# Study guide: fitting a nanobody to a PIG-L family deacetylase

The target is a PIG-L deacetylase family protein from the bacterium Georgenia faecalis, and the sequence shown may be one domain of it. The binder is a nanobody, a single antibody domain that meets its target mainly through three loops, CDR1, CDR2 and CDR3. Each structure here is computed, and each effect on binding is a prediction drawn from how a structure model judges the interface; nothing is measured.

Target sequence: MRVLVLSPHPDDDVIGCGGTLRQLVLGGAQVDVVYVTSGENGGLGRPPEEIATTRETEARQAAEVMGYASVRFLRRPEGGLEPDTTLVPALIGLVRELRPALALLPHARDGHVDHVATHRAGVRAVAAAAGPWYSGVGGDPHAVPVVLGYEVWTPIEAPALVRDVTDAHETQVRALELHASQVADFAYEQFIAGLNSYRGALLGRGRMAEAFDVLQLPGGLDLGALVGG

Starting nanobody: EVQLVESGGGLVQPGGSLRLSCAASGFTFGNNAMSWVRQAPGKGLEWVSYISRTGTETNYADSVKGRFTISRDNSKNTLYLQMNSLRAEDTASYYCARYFPPIGGYDVWGQGTLVTVSS

The two are predicted to dock like this:
């Protein structure tokens, strides 16, 4: 089973769905993560090229802990994704090349401009990749059976899916800590622990969970396709 | 209510020193990196210095390197800027600012403290 993850910046994949991604890898899934930007405009007075190099290195180190099959960097401008006319065609090409059974992308209302832009571009790309459109991009059409929206900054108000990730939480935190430049600037480990235990409380004492919007399912509901994957 | 309040500005002669303070309240101060940003009269904002949330990493604009030192005391919820060898071009309002990852920048600013370097 192939899983495509669209991550606006290095670390969003681990923050938003790292527990689920680790469980999928341990179940034998091939997880491919596509970083739309390299997070180069951190606002800390360092050159964007230096920040991008650092964050790409950290993402590769975190990917080894997570067991991802591959990581890719599209290097689109951080903060400038909406006017970038090349992003949707590039994502169509990746969907047709990788032919995922599951795509994960930020939910529609997550609290960062690049997260919203990645959501919009990703939804458009998944839809277009399924038909004969954009033939100039190449690759045979592919319909992605399952598309989920993950949360990073803005919790989903009424999540359609809540996944128990208790057994993967420790690995998720270890991978997050490899994004060392980001952990130096904000206590992400406290943030993840808070949200995941809030979501987990509905599943049982001491549980950790991740919440998702369900943007697309195959005909009929099949939660086994999401888990077994 | 999240607040940042700067103090310690004033009038100083060229070559003099000042120490600015920024008192933080309403959030866990040690969770966020912090910066000093300044605005000279009639000019735009200029980033001055950065410090990581634990204080182990710092960075400075070229215009202040070797003269300014950023520090923090997380037990007192206070950010500092030691300014030595002050020059006329350092005349500005100085703001402390909290780094906030969801917007990729600074979400809470103090009201500023004015530093005037004049003979």
């Amino acid at each position: 089973m192939r899983v495509l993850v669209l991550s606006p910046h290095p670390d969003d994949d681990v923050i938003g769905c790292g527990g689920t991604l680790r469980q999928l890898v341990l179940g034998g899934a091939q997880v491919d993560v596509v970083y739309v930007t390299s997070g180069e405009n951190g606002g800390l007075g360092r050159p964007p090229e230096e920040i991008a190099t650092t964050r790409e290195t950290e993402a590769r180190q975190a990917a080894e802990v997570m067991g991802y099959a591959s990581v890719r960097f599209l290097r689109r401008p951080e903060g400038g994704l909406e006017p970038d006319t090349t992003l949707v065609p590039a994502l169509i090409g990746l969907v047709r090349e990788l032919r995922p059974a599951l795509a994960l992308l930020p939910h529609a209302r997550d609290g960062h401009v690049d997260h919203v832009a990645t959501h919009r571009a990703g939804v458009r790309a998944v839809a277009a990749a399924a038909g004969p459109w954009y033939s100039g991009v190449g690759g045979d059409p592919h319909a992605v059976p399952v598309v989920l929206g993950y949360e990073v900054w803005t919790p989903i108000e009424a999540p359609a899916l809540v996944r128990d990730v208790t057994d993967a939480h420790e690995t998720q935190v270890r991978a997050l800590e490899l994004h060392a430049s980001q952990v130096a600037d904000f206590a992400y480990e406290q943030f993840i622990a808070g949200l995941n235990s809030y979501r987990g409380a509905l599943l049982g004492r001491g549980r950790m969970a991740e919440a998702f919007d369900v943007l697309q399912l195959p005909g009929g509901l099949d939660l086994g396709a999401l888990v077994g994957g | 209510e999240v607040q940042l309040v700067e103090s310690g500005g004033g009038l100083v002669q060229p070559g003099g020193s000042l120490r600015l303070s920024c008192a933080a309240s309403g959030f866990t101060f040690g969770n966020n990196a912090m910066s000093w940003v300044r605005q000279a009269p009639g000019k735009g904002l200029e980033w001055v210095s950065y410090i990581s949330r634990t204080g182990t990493e710092t960075n400075y604009a070229d215009s202040v390197k070797g003269r300014f030192t950023i520090s923090r005391d997380n037990s007192k919820n206070t950010l500092y800027l030691q300014m030595n060898s002050l020059r006329a071009e350092d005349t500005a309002s100085y703001y402390c600012a909290r780094y906030f990852p969801p917007i990729g920048g600074y979400d809470v600013w103090g009201q500023g403290t004015l530093v005037t370097v004049s003979s």

Residues in both chains are numbered straight along the sequences shown, not by an antibody scheme. The target site combines a helical stretch, including Val183, Ala184, Asp185, Tyr188 and Gln190, with loops that contribute Leu44, Gly45, Glu78, His112, Trp153, Phe186 and Ala187. It therefore offers greasy surface, acidic groups and exposed backbone. In each round, swaps are made on the template, the best design so far, which at first is the starting nanobody.

## Round 1: Y99E/I103F

Problem: Two CDR3 residues of the binder change together: Tyr99 becomes glutamate and Ile103 becomes phenylalanine. What happens to predicted binding?

Solution: Predicted binding is much weaker, and the template stays as it is. In the template, Tyr99 lies against the target's Leu44 and Asp185, while Ile103 has no steady contact. The model finds no reliable placement for the variant, so there are no new contacts to compare. A negative glutamate near Asp185 is a likely problem, but the two swaps are not separated.

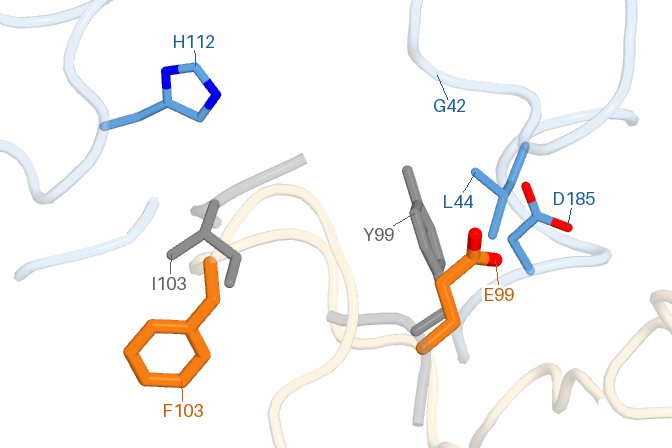
Close-up of Y99E/I103F with target residues Gly42, Leu44, His112 and Asp185; the old side chains are gray, the new ones orange and the target's residues blue. These views use one predicted model apiece and draw its polar contacts as dashes; the text goes by what most predictions agree on, which may be fewer bonds.

## Round 2: R53Y/P102H

Problem: Arg53 in CDR2 becomes tyrosine, and Pro102 in CDR3 becomes histidine. Does the pair help or hurt?

Solution: It hurts badly: the modelled interaction gets much weaker, and the template is kept. Arg53 is a busy residue. Its side chain hydrogen-bonds to the backbone of Val183 and forms a salt bridge with Glu189, its backbone pairs with that of Ala184, and it also touches Phe186 and Ala187. Pro102 rests on Trp153. The variant has no dependable predicted pose. Losing arginine's positive charge may contribute, though either swap could be responsible.

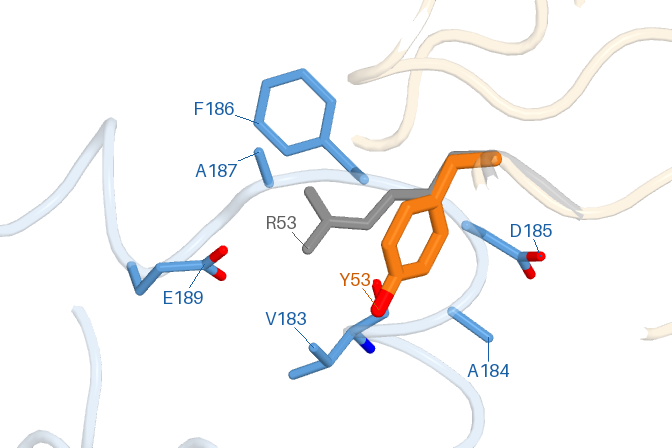
Close-up of R53Y, laid onto the earlier design's pose, with target residues Val183, Ala184, Asp185, Phe186, Ala187 and Glu189.

## Round 3: P101V

Problem: Pro101 in CDR3 becomes valine, another compact, greasy residue. Is that a fair exchange?

Solution: No, predicted binding is far weaker, and the swap is not carried forward. Pro101 sits among the target's Trp153, Phe186 and Tyr188, and with valine the model no longer settles on a trustworthy arrangement. Because this swap is made alone, the loss belongs to it. Greasy character by itself is apparently not enough here.

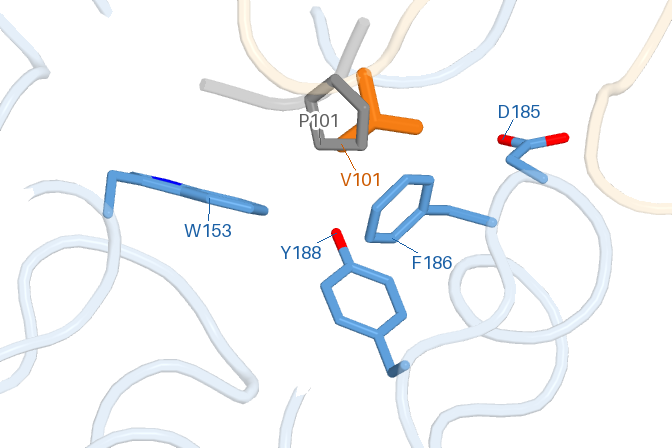
Close-up of P101V with target residues Trp153, Asp185, Phe186 and Tyr188.

## Round 4: Y50F

Problem: Tyr50 in CDR2 becomes phenylalanine, which keeps the ring but removes the hydroxyl. How much does that one group matter?

Solution: It matters plainly: the modelled interaction gets weaker, and tyrosine stays in the template. Tyr50 touches Leu44 and Asp185 and hydrogen-bonds to Asp185. Phe50 still lies against Asp185, but the hydrogen bond and the Leu44 contact are gone. The likely reason is polarity, since phenylalanine's side chain cannot hydrogen-bond to the acid.

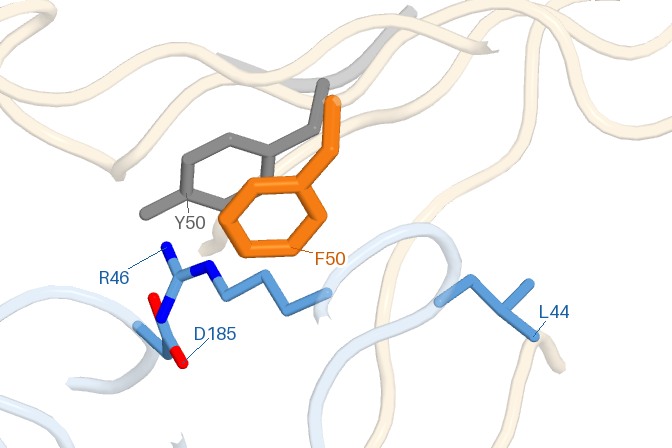
Close-up of Y50F with target residues Leu44, Arg46 and Asp185.

## Round 5: R53V/P102I

Problem: Arg53 in CDR2 becomes valine and Pro102 in CDR3 becomes isoleucine. Can two greasy side chains serve at these positions?

Solution: Not according to the model, which predicts much weaker binding; the template is unchanged. Arg53's links to Val183, Ala184 and Glu189 and Pro102's contact with Trp153 are all put at risk, and the variant yields no pose worth reading contacts from. Valine cannot replace arginine's polar side-chain bonds, which may be part of the cause, but the pair leaves the blame shared.

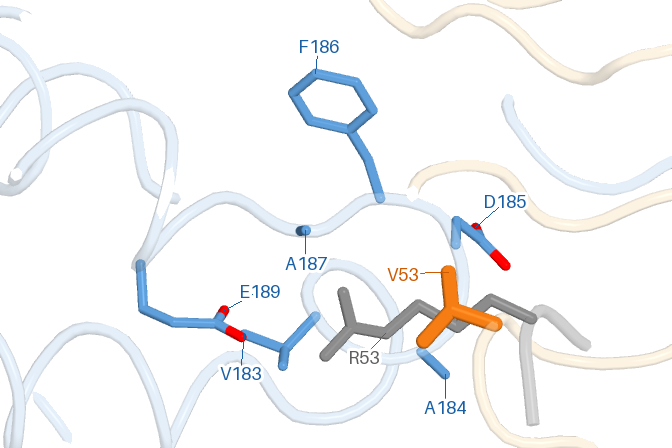
Close-up of R53V with target residues Val183, Ala184, Asp185, Phe186, Ala187 and Glu189.

## Round 6: N31F/G104S

Problem: Asn31 in CDR1 becomes phenylalanine, and Gly104 in CDR3 becomes serine. What does this pair do?

Solution: Predicted binding is stronger, and both swaps enter the template. Asn31 touches Ala187, pairs with its backbone and hydrogen-bonds to Gln190. Phe31 keeps the backbone pairing, gives up the Gln190 hydrogen bond, and now lies against Phe186, Ala187 and Gln190. Gly104 only grazes Asn41, Gly42 and His112, whereas Ser104 hydrogen-bonds to Glu78 and His112. An aromatic ring beside Phe186 and a small polar group near Glu78 both look suitable, but the gain cannot be divided between them.

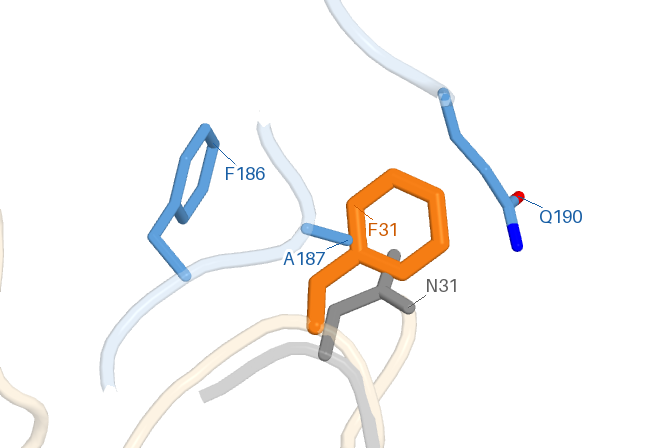
Close-up of N31F with target residues Phe186, Ala187 and Gln190.

## Round 7: N32R

Problem: Next door in CDR1, Asn32 becomes arginine, which is longer and positively charged. Does the template benefit?

Solution: The prediction hardly moves, so the template keeps asparagine. Asn32 rests on Phe186, and so does Arg32, with no new partner for the added charge. That unchanged contact fits the flat result.

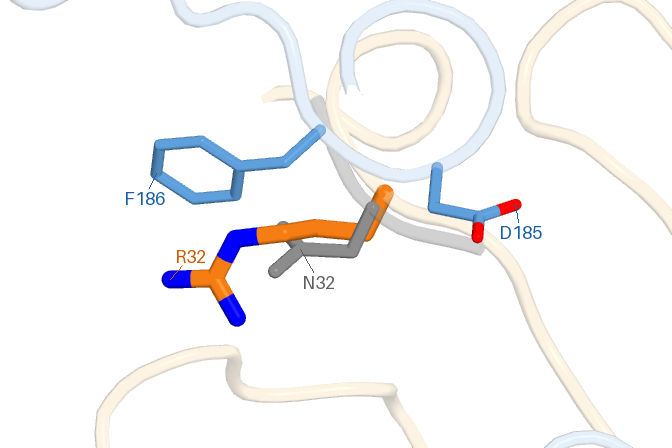
Close-up of N32R with target residues Asp185 and Phe186.

## Round 8: A33S/Y99N

Problem: Ala33 in CDR1 becomes serine, while Tyr99 in CDR3 becomes asparagine. Do two small polar residues improve the fit?

Solution: The modelled interaction gets weaker, and neither swap is kept. Ser33 retains Ala33's backbone pairing and contact with Asp185 and even adds a hydrogen bond to that acid. Asn99, however, has only slight contact with Gly43 and Asp185, where Tyr99 lay against Leu44 and Asp185. Elsewhere, the binder's Asn59 gains contacts with Leu44 and Gly45, while Trp47 loses Leu44. The smaller side chain at 99 is the likelier weak point, although the pair does not prove it.

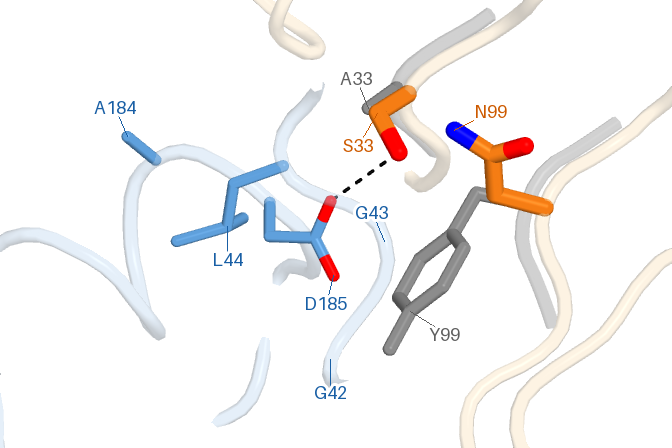
Close-up of A33S/Y99N with target residues Gly42, Gly43, Leu44, Ala184 and Asp185.

## Round 9: R53A/P102A

Problem: Arg53 in CDR2 and Pro102 in CDR3 are both trimmed to alanine. How much of the interface survives?

Solution: Enough for a readable pose, but predicted binding is weaker and the template stands. Ala53 keeps only the backbone pairing with Ala184; the side-chain bonds to Val183 and Glu189 are lost, along with the contacts to Phe186 and Ala187. Ala102 still touches Trp153. Phe100 of the binder gains Phe186, while Trp47 loses Leu44. Alanine is probably too short to do arginine's work, though the two swaps remain entangled.

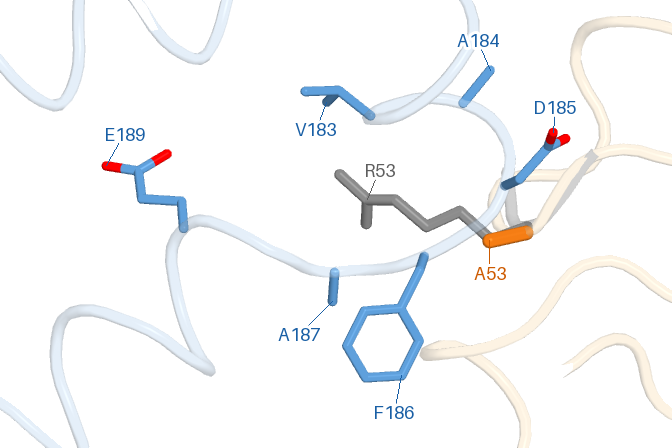
Close-up of R53A with target residues Val183, Ala184, Asp185, Phe186, Ala187 and Glu189.

## Round 10: P101F

Problem: Pro101 in CDR3 becomes phenylalanine, a large ring facing an aromatic part of the target. Does it fit?

Solution: Apparently not: the modelled interaction gets far weaker, and proline remains. Pro101 touches Trp153, Phe186 and Tyr188, but the model cannot place the phenylalanine variant with any assurance. The ring's extra bulk may be too much for this spot.

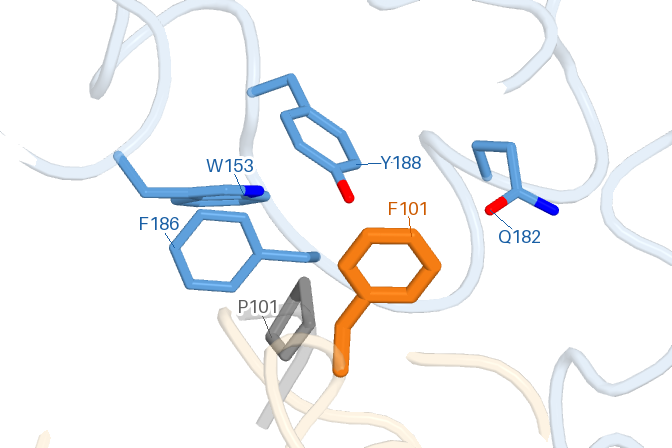
Close-up of P101F with target residues Trp153, Gln182, Phe186 and Tyr188.

## Round 11: S52A/P102E

Problem: Ser52 in CDR2 becomes alanine, and Pro102 in CDR3 becomes glutamate. Is either change felt?

Solution: Together they leave predicted binding about level, so the template does not change. Ala52 touches Ala184 just as Ser52 does. Glu102 keeps Pro102's contact with Trp153 and adds one with Gly111. The preserved contacts are consistent with the even result.

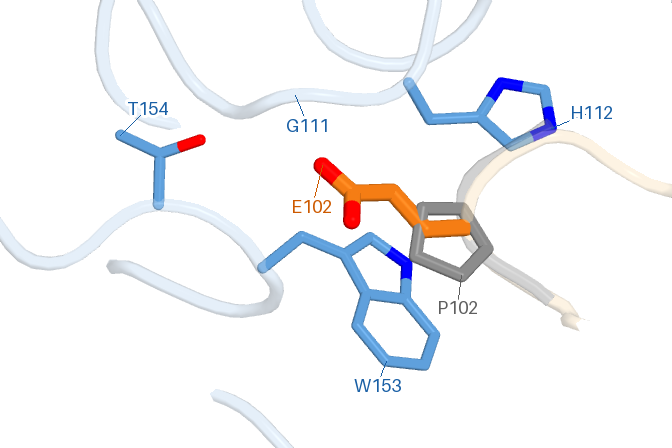
Close-up of P102E with target residues Gly111, His112, Trp153 and Thr154.

## Round 12: S104R

Problem: Ser104, now part of the template's CDR3, becomes arginine. Is a full positive charge better than a small polar group?

Solution: It is not; predicted binding is weaker, and serine stays. Ser104 hydrogen-bonds to Glu78 and His112. Arg104 gains a salt bridge with Glu78 but loses the His112 bond and comes close to the target's Arg55. Repulsion between the two positive charges may outweigh the attraction to the acid.

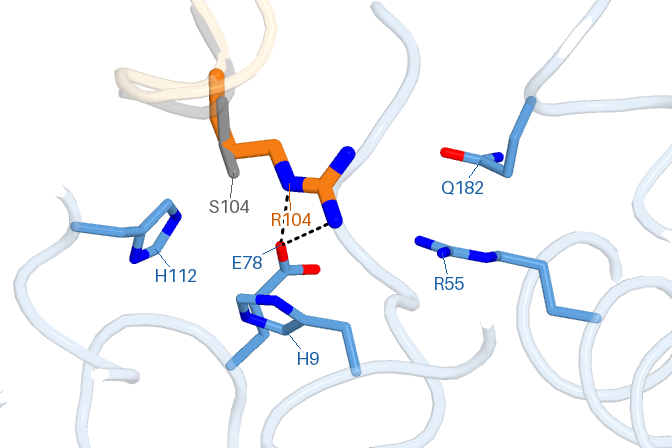
Close-up of S104R with target residues His9, Arg55, Glu78, His112 and Gln182.

## Round 13: R53H

Problem: Arg53 in CDR2 becomes histidine, this time with nothing else altered. What does the model say?

Solution: The modelled interaction gets stronger, and histidine joins the template. His53 keeps the side-chain hydrogen bond to Val183's backbone, the backbone pairing with Ala184, and the contacts with Ala184, Phe186 and Ala187. It loses the salt bridge with Glu189, and Tyr50 and Tyr99 both lose their contact with Leu44. The contacts show what histidine preserves, but they do not explain why it comes out ahead.

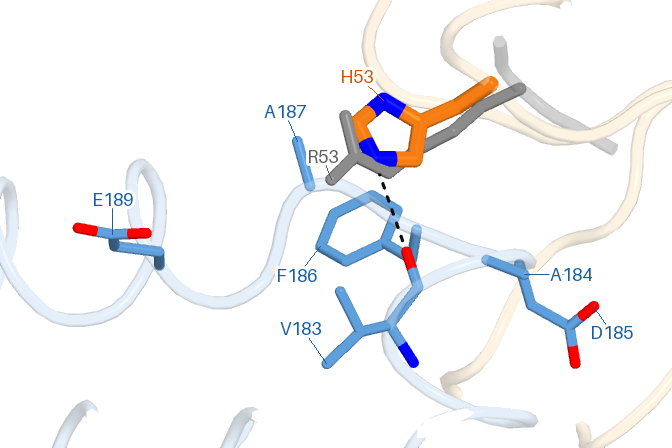
Close-up of R53H with target residues Val183, Ala184, Asp185, Phe186, Ala187 and Glu189.

## Round 14: N32F/P102E

Problem: Asn32 in CDR1 becomes phenylalanine, and Pro102 in CDR3 becomes glutamate. Does the pair move the template?

Solution: There is no real change in predicted binding, and the template holds. Phe32 rests on Phe186, as Asn32 does, and Glu102 touches Gly111 as well as Trp153. The added contact brings no visible benefit.

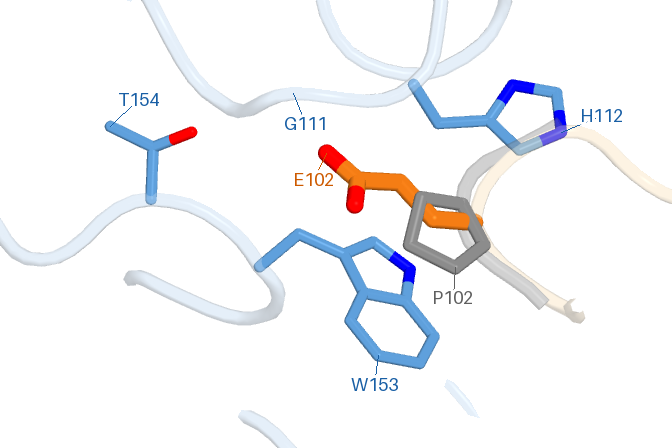
Close-up of P102E with target residues Gly111, His112, Trp153 and Thr154.

## The final design

The best design carries N31F, R53H and G104S, and its predicted binding is far stronger than that of the starting nanobody.

Final nanobody: EVQLVESGGGLVQPGGSLRLSCAASGFTFGFNAMSWVRQAPGKGLEWVSYISHTGTETNYADSVKGRFTISRDNSKNTLYLQMNSLRAEDTASYYCARYFPPISGYDVWGQGTLVTVSS

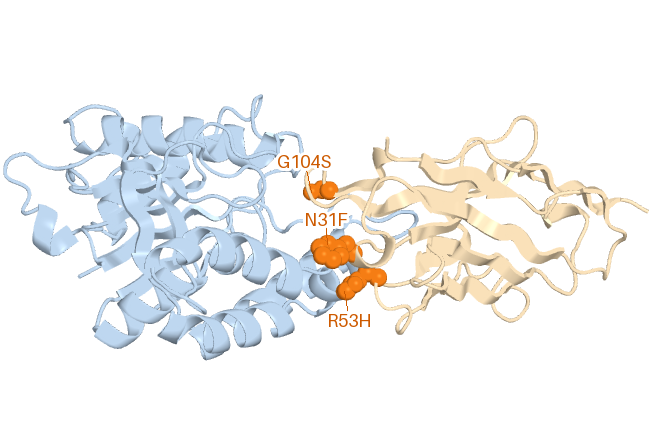
The whole final complex, with the target pale blue, the binder pale orange, and the side chains that differ from the start shown as orange spheres.

## What this target wants from a binder

The predictions favor a CDR2 that is polar where it meets the helical stretch. Position 50 wants tyrosine, whose hydroxyl serves Asp185. Position 53 wants a side chain that can reach Val183's backbone: histidine does best and arginine is workable, while tyrosine, valine and alanine all fare worse, though each was tried alongside a change at 102.

In CDR3, position 101 carries much of the interface and should stay proline, since both valine and phenylalanine fail alone. Tyrosine is the safest choice at 99; glutamate and asparagine accompany losses there, but never by themselves. At 104, a small polar serine is favored over arginine, which brings positive charge close to Arg55.

In CDR1, phenylalanine at 31 suits the surface around Phe186 and Ala187, although its benefit was never separated from that of Ser104. Position 32 is forgiving, as asparagine, arginine and phenylalanine all keep the same contact. Position 102 tolerates glutamate as well as proline, so neither spot looks like a strong lever. What to avoid, on these predictions, is bulk at 101, loss of the hydroxyl at 50, and extra positive charge at 104.